Client: The target is a HEPN domain-containing protein, with this sequence: MRTRDVDIHKAVDYLKRAEECKNAMYRSCDEREWNASVINAVHCAIAAADAFCIWKLGIRHAGERHEDAVRLFSQTAPEDDSIRKASKHLMELLNIKSESEYGENLMKEKNAILATKHAERLFDFVQNKILK

The starting minibinder is: DDDDAFVEFFRKFMRFRKRLRRRAGSLTEGEILDRAADFLVENAPFKDNDDLLEDPLHAVRFALGFSSADFADFLRRYRRRAA

Structure prediction before any mutation:
């Protein structure tokens, strides 16, 4: 699995990026721009996962395989049962990312709403762990 | 289906949020929290499932931008109404 060392103090910067993506996700939903909303939900999730990996391990995923990204994230807190639920939210969003980037069909309202749900749960998990 | 229930809730919630934001300048913080609590009592799915109920609760917190203190106050107002 490819990883990159990142100064642990950068974790809050990645969390800030995740938060900005989360805000754009809601603005896209307000405008009924479902593809943009999904893209921002996915970017929120990736930045949040990177923030937590940096916070816990001083590294982030740098490879191309989604399964490796989820595996690294789940290794941050292997004895914490809540990481299992957060890892499922991350996996759901990475599966949606593949469809949204390579699929031939536009994302619909239901896709955006469910992506938002997963991004909110993952972001909340990471924010609570990093900030308290 | 749990996903369909959440989708229906979220559609109603985003319409409620839009209406609330247009009036936010004329409402106190307490009035905003009360309106959000009333909306959730009336519209939240999964009230008998604490794990699934986290989804509508998180939607309210993050989409309305509640601070930790406001969210705690919101939960108190919600629970009082739901009891």
């Amino acid at each position: 699995m490819r990883t990159r060392d990142v100064d642990i103090h950068k974790a809050v910067d990645y969390l800030k990026r995740a938060e900005e993506c989360k805000n754009a996700m809601y603005r896209s939903c307000d405008e009924r721009e479902w593809n943009a909303s999904v893209i921002n939900a996915v970017h929120c999730a990736i930045a949040a996962a990177d923030a937590f990996c940096i916070w816990k391990l001083g590294i982030r995923h740098a490879g191309e395989r989604h399964e490796d990204a989820v595996r690294l994230f789940s290794q941050t807190a292997p004895e914490d049962d809540s990481i299992r639920k957060a890892s499922k939210h991350l996996m759901e969003l990475l599966n949606i990312k593949s469809e949204s980037e390579y699929g031939e069909n536009l994302m619909k309202e239901k896709n955006a709403i469910l992506a938002t749900k997963h991004a909110e749960r993952l972001f909340d998990f990471v924010q609570n762990k990093i900030l308290k | 289906d749990d996903d369909d229930a959440f989708v229906e809730f979220f559609r109603k919630f985003m319409r409620f949020r839009k209406r609330l934001r247009r009036r936010a300048g004329s409402l106190t913080e307490g009035e905003i929290l009360d309106r959000a609590a009333d909306f959730l009592v009336e519209n939240a799915p999964f009230k008998d499932n604490d794990d699934l109920l986290e989804d509508p609760l998180h939607a309210v917190r993050f989409a309305l931008g509640f601070s930790s203190a406001d969210f705690a106050d919101f939960l108190r107002r919600y629970r009082r109404r739901a009891a």

Consultant: All structures and effects on binding discussed here come from prediction, not from laboratory measurement.

Client: In the first trial, does p.Arg11Glu weaken or strengthen the binder's grip on the target?

Consultant: It is predicted to weaken it. Arg11, in the binder's first helix, rests against target Glu109 and forms a salt bridge with it. Glutamate still touches that residue, but now puts two negative charges close together, which probably explains the loss. The starting design remains the current lead.

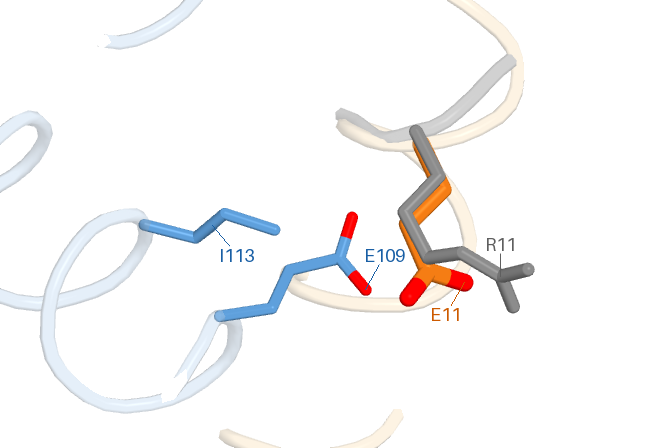
The p.Arg11Glu substitution near target Glu109 and Ile113, with the old side chain gray, the new one orange and target residues blue. These views use one predicted model apiece and draw its polar contacts as dashes; the discussion ignores those that don't recur across predictions.

Client: Does p.Val7Gln do anything to binding?

Consultant: Yes, it sharply weakens predicted binding. Binder Val7, also in the first helix, nestles against target Lys110, Ile113 and Leu114. Glutamine keeps the first two contacts but loses Leu114. A compact hydrocarbon side chain seems to suit this largely greasy patch better than a longer, polar one.

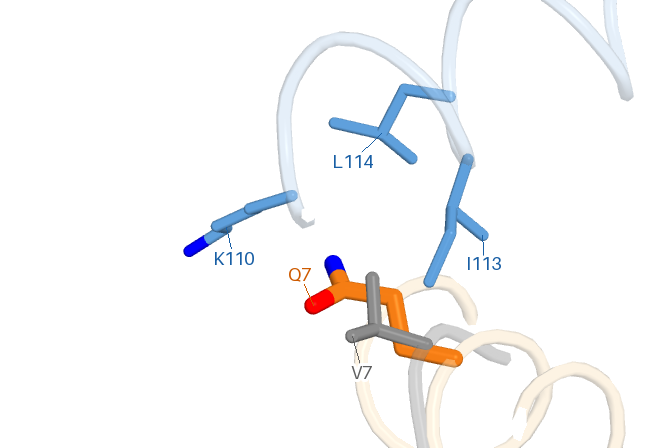
The p.Val7Gln substitution with target Lys110, Ile113 and Leu114.

Client: Is the p.Ala63Val variant expected to keep, gain or lose binding?

Consultant: It is expected to keep it. Ala63, in the binder's third helix, lies against target Tyr26, and valine does the same. There appears to be room for a slightly larger nonpolar group beside the ring, but no benefit, so alanine stays.

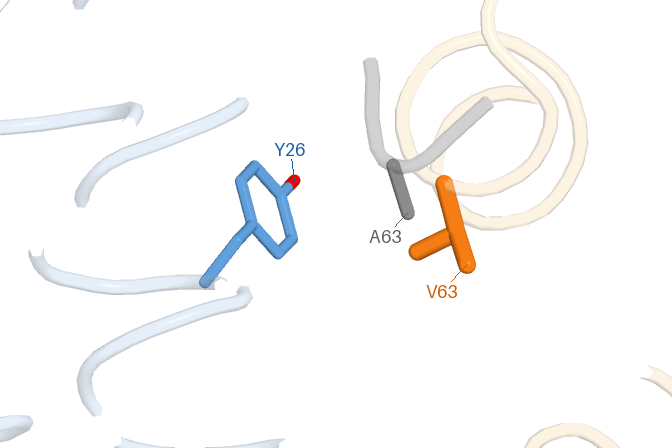
The p.Ala63Val substitution beside target Tyr26.

Client: What's the likely effect of p.Lys18Arg?

Consultant: A predicted gain in binding. Lys18, in the binder's first helix, has no consistent contact with the target, whereas arginine reaches target Asp30 and forms a salt bridge. Its broad guanidinium group pairs well with a carboxylate, which may be what helps here.

Other contacts shift too: binder Arg21 gives up its own bridge to Asp30, binder Glu54 gains one to target Arg121, and binder Met14 settles against target Tyr26. This variant becomes the current lead.

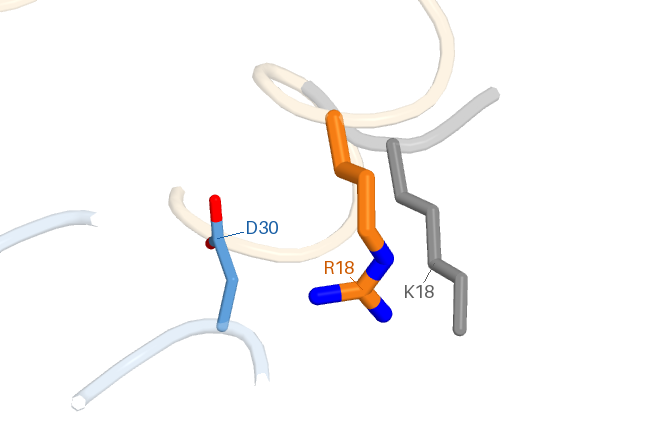
The p.Lys18Arg substitution near target Asp30.

Client: True or false: p.Asp55Ser would boost the binder's affinity.

Consultant: False; predicted affinity goes down. In the current lead, Asp55 of the binder's third helix forms salt bridges with both target Lys117 and Arg121. Serine still touches Lys117 and hydrogen-bonds to Arg121, but a neutral hydroxyl is presumably a poor replacement for a negative charge between two positive ones.

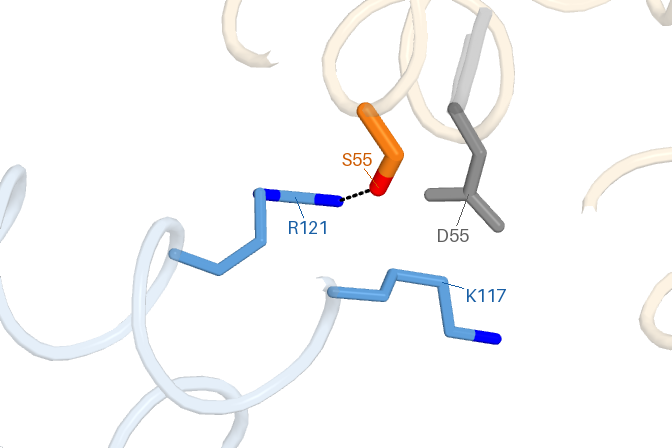
The p.Asp55Ser substitution with target Lys117 and Arg121.

Client: Does p.Arg61Leu loosen or tighten the grip?

Consultant: Neither; the modelled grip is essentially unchanged. Arg61, in the binder's third helix, forms a salt bridge with target Asp124, while leucine makes no lasting contact. Binder Ser68 picks up hydrogen bonds to Asp124, which might compensate. The current lead keeps its arginine.

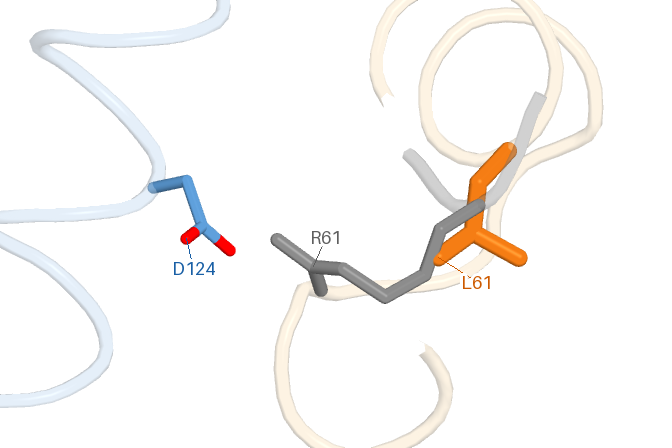
The p.Arg61Leu substitution near target Asp124.

Client: Does p.Asp3Gly affect binding at all?

Consultant: Yes, it is predicted to weaken it greatly. Asp3, near the start of the binder's first helix, leans on target Leu114 and pairs with the charge of target Lys117. Glycine only grazes target Lys110 and Leu114. Losing both the packing and the salt bridge is a plausible cause, and glycine's flexibility may also fray the end of the helix.

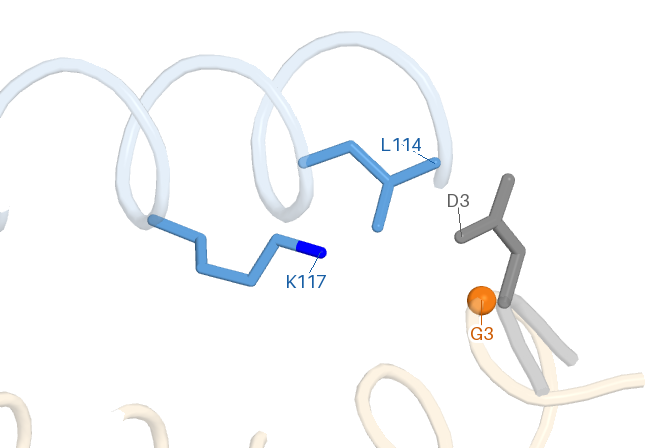
The p.Asp3Gly substitution with target Leu114 and Lys117.

Client: Should the p.Arg18Tyr variant keep, gain or lose binding?

Consultant: It is expected to lose a great deal. The salt bridge from binder Arg18 to target Asp30 disappears, and tyrosine finds no stable contact of its own. The missing bridge need not be the whole story: a bulky ring may sit badly here, and contacts loosen elsewhere, including that of binder Phe62 with target Phe123. Arginine stays.

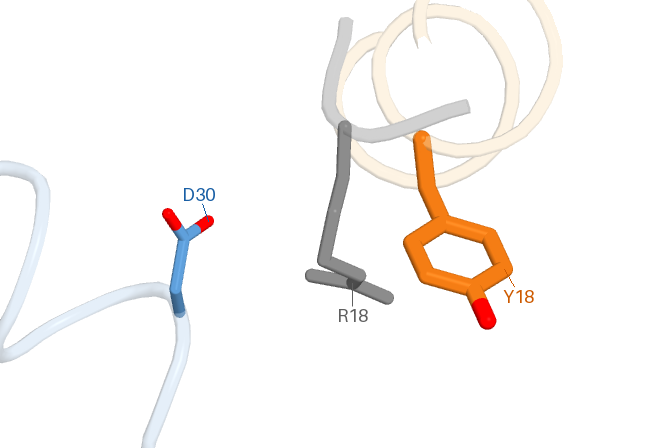
The p.Arg18Tyr substitution near target Asp30.

Client: What is p.Ala63Ser likely to do?

Consultant: It causes a large predicted loss. Serine at this binder position still lies against target Tyr26, so the direct contact doesn't explain the drop. Since valine is tolerated and serine is not, I infer that the site prefers a nonpolar group, perhaps because a hydroxyl sheds water there without finding a partner.

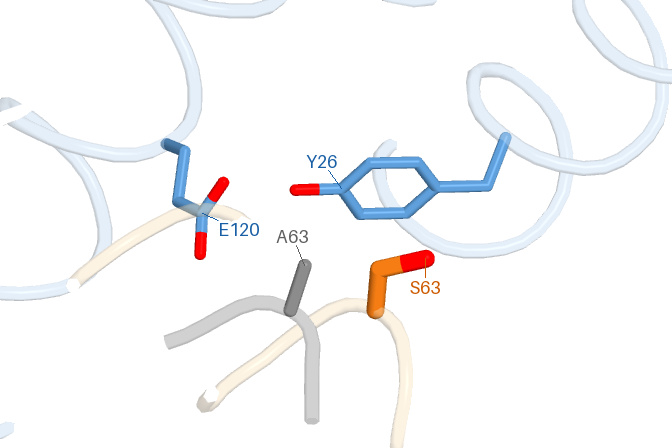
The p.Ala63Ser substitution with target Tyr26 and Glu120.

Client: True or false: p.Asp55Ala would raise affinity.

Consultant: False; computed affinity falls steeply. Alanine keeps the contact with target Lys117, but loses the salt bridges to both that residue and target Arg121. The series at binder position 55 suggests that a negative charge serves best, serine's hydrogen bond is a partial substitute, and packing alone does least. Aspartate stays.

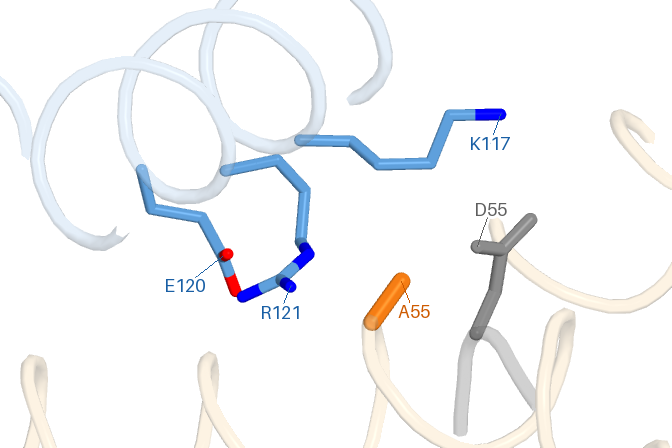
The p.Asp55Ala substitution with target Lys117, Glu120 and Arg121.

Client: Does p.Glu54Asp weaken or strengthen the hold on the target?

Consultant: It weakens the predicted hold. Glu54, in the binder's third helix, both lies along target Arg121 and forms a salt bridge with it. Aspartate keeps the bridge but, being one carbon shorter, loses the packing. Charge alone therefore seems insufficient. Reach may matter, as may glutamate's greater tendency to form helix.

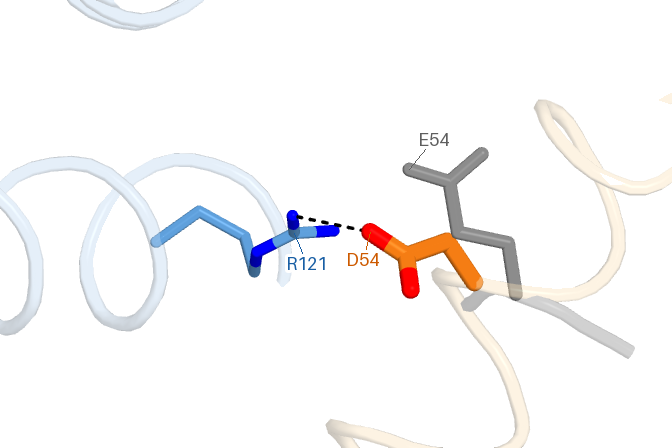
The p.Glu54Asp substitution beside target Arg121.

Client: Does p.Arg61His make any difference to binding?

Consultant: Yes, modelled binding is much weaker. Histidine at this binder position loses the salt bridge to target Asp124 and makes no regular contact in its place. Leucine loses the same bridge without a penalty, so that alone cannot explain it. The new bonds from binder Ser68 do not appear this time, and histidine favors helices less than leucine, but either explanation is tentative.

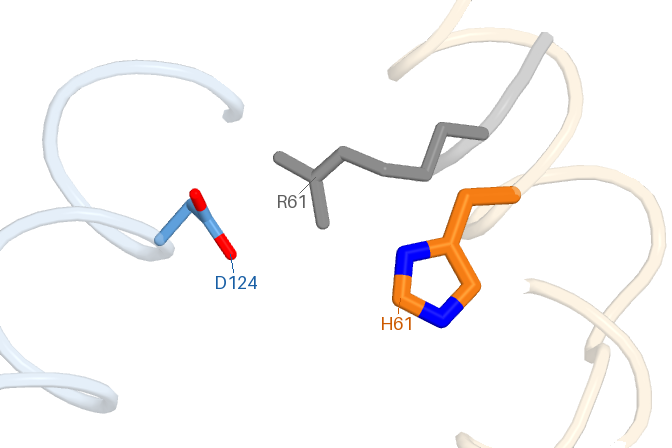
The p.Arg61His substitution near target Asp124.

Client: Is the p.Phe10Leu variant expected to retain, gain or lose binding?

Consultant: It is expected to lose heavily. Phe10, in the binder's first helix, sits against target Ile113 and Thr116. With leucine, the prediction cannot place the binder on the target with confidence, so there are no new contacts to interpret. The large, flat ring may be an anchor that a smaller hydrophobic side chain cannot replace.

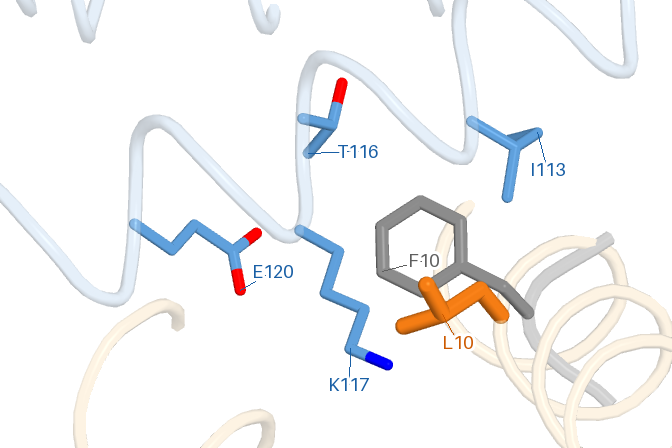
The p.Phe10Leu substitution with target Ile113, Thr116, Lys117 and Glu120.

Client: What's the likely effect of p.Ala59Ser?

Consultant: A gain in predicted binding. Ala59, in the binder's third helix, only brushes target Glu120. Serine adds a hydroxyl that hydrogen-bonds to it, probably giving that carboxylate a partner at little cost in space. Binder Phe62 also regains a contact with target Tyr26.

The gain comes despite the loss of two salt bridges, from binder Glu54 to target Arg121 and from binder Asp55 to target Lys117. The current lead now carries p.Lys18Arg and p.Ala59Ser.

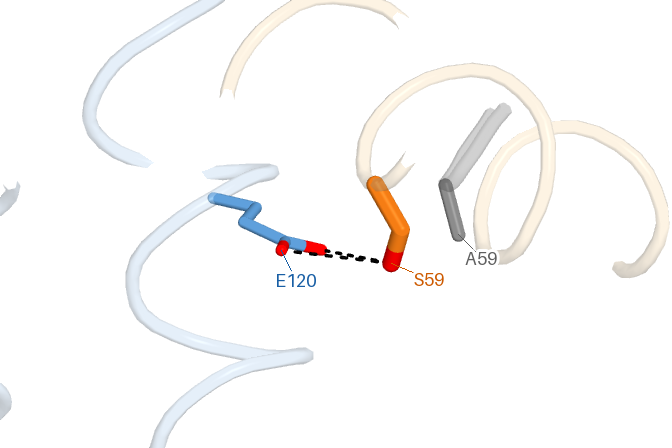
The p.Ala59Ser substitution beside target Glu120.

Client: True or false: p.Phe62Gln would improve affinity.

Consultant: False; predicted affinity stays level. Phe62, in the binder's third helix, lies among target Lys22, Tyr26, Glu120, Phe123 and Asp124. Glutamine stays against the last three, loses Tyr26, and forms hydrogen bonds with target Lys22, Asp124 and Gln127. This site mixes aromatic and polar groups, so the new bonds plausibly offset the missing ring. Phenylalanine is retained.

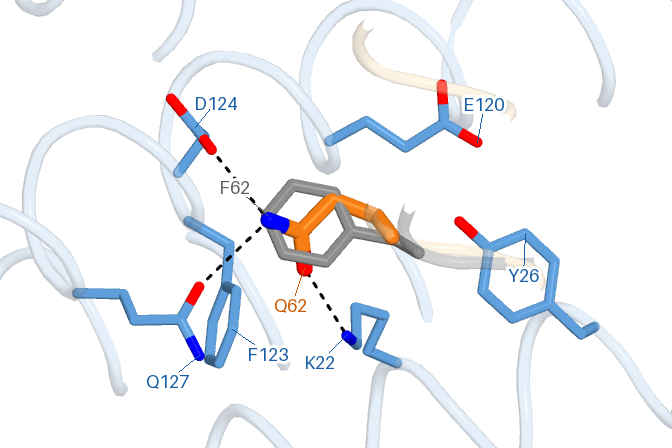
The p.Phe62Gln substitution with target Lys22, Tyr26, Glu120, Phe123, Asp124 and Gln127.

Client: Does p.Arg18Ala make the grip weaker or stronger?

Consultant: Neither; the predicted grip hardly changes. In the current lead, binder Arg18 no longer forms a salt bridge with target Asp30, only a hydrogen bond to its backbone. Alanine gives that up with no apparent cost. The value of a side chain seems to depend on the rest of the design, and this one may now contribute little. Alanine offers no gain, so it is not carried forward.

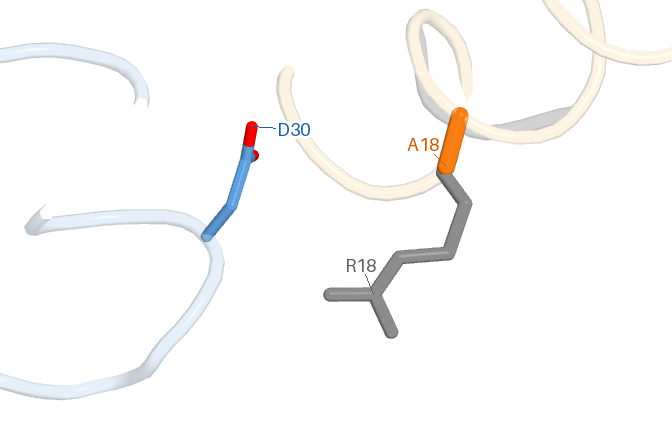
The p.Arg18Ala substitution near target Asp30.

Client: Does p.His58Val do anything to binding?

Consultant: Yes, it is predicted to strengthen it. His58, in the binder's third helix, rests on target Arg121 and Asp124 and hydrogen-bonds to the latter. Valine gives up that bond, but keeps both packing contacts and adds target Glu120, which binder Phe62 stops touching.

Charged residues have hydrocarbon portions too, and a compact, branched side chain may fit against them better than histidine's ring does. The substitution joins the current lead.

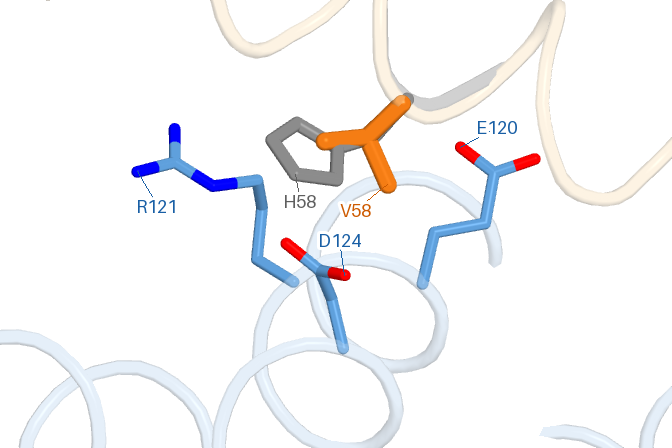
The p.His58Val substitution with target Glu120, Arg121 and Asp124.

Client: Would you expect the p.Arg18Met variant to keep, gain or lose binding?

Consultant: It is predicted to keep it. Binder Arg18 now only skims target Asp30, and methionine has no persistent contact. As with alanine, there seems to be little left to lose, and the current lead is unchanged.

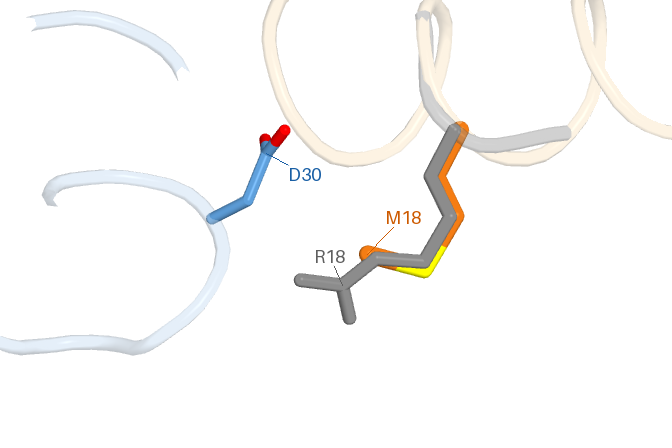
The p.Arg18Met substitution near target Asp30.

Client: What effect is p.Phe62Trp likely to have?

Consultant: No real change in predicted binding. Like binder Phe62, tryptophan lies against target Lys22, Phe123 and Asp124. It trades the contact with target Tyr26 for one with target Gln127 and adds a hydrogen bond to Asp124. As with glutamine, the gains and losses appear to cancel, so phenylalanine stays.

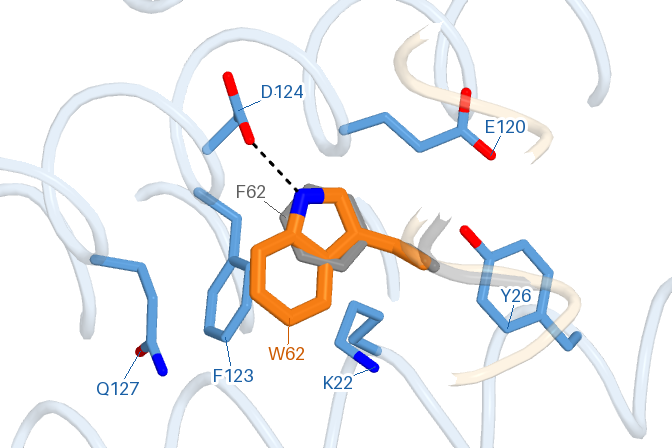
The p.Phe62Trp substitution with target Lys22, Tyr26, Glu120, Phe123, Asp124 and Gln127.

Client: Which design is best overall?

Consultant: The one combining p.Lys18Arg, p.His58Val and p.Ala59Ser. It is predicted to bind far better than the starting design, and its interface is modelled with confidence. Its sequence is: DDDDAFVEFFRKFMRFRRRLRRRAGSLTEGEILDRAADFLVENAPFKDNDDLLEDPLVSVRFALGFSSADFADFLRRYRRRAA

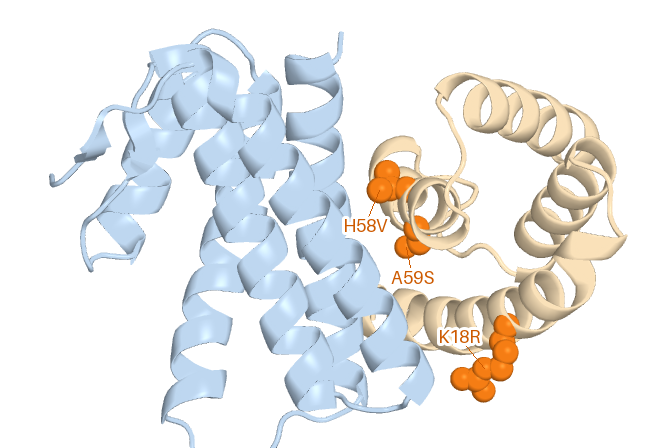
The final complex, with the target pale blue, the binder pale orange and the side chains that differ from the start as orange spheres.

Client: What does this target want from a binder?

Consultant: The predictions favor two helices that combine nonpolar packing with matched charges. In the binder's first helix, Phe6, Val7 and Phe10 cover target Ile113 and its neighbors, with a compact hydrophobe preferred at 7 and the aromatic ring at 10. Around them, binder Asp3 and Arg11 pair with target Lys117 and Glu109. Binder Asp4 and Arg17 also bridge to target Lys110 and Asp30, though neither is varied in these trials.

In the binder's third helix, the predictions favor glutamate at 54 and aspartate at 55, near target Arg121. They also favor valine at 58 against target Glu120, Arg121 and Asp124, serine at 59 to bond with Glu120, and a small nonpolar residue at 63 against target Tyr26. Binder position 62 accepts phenylalanine, tryptophan or glutamine, and 61 accepts arginine or leucine. Arginine at 18 helps when introduced, but appears dispensable in later leads.

On the binder, the predictions argue against a negative charge at 11, removing the acid at 3 or 55, shortening 54, and shrinking 10 to leucine. They also disfavor polar replacements at 7 and 63, tyrosine at 18 and histidine at 61.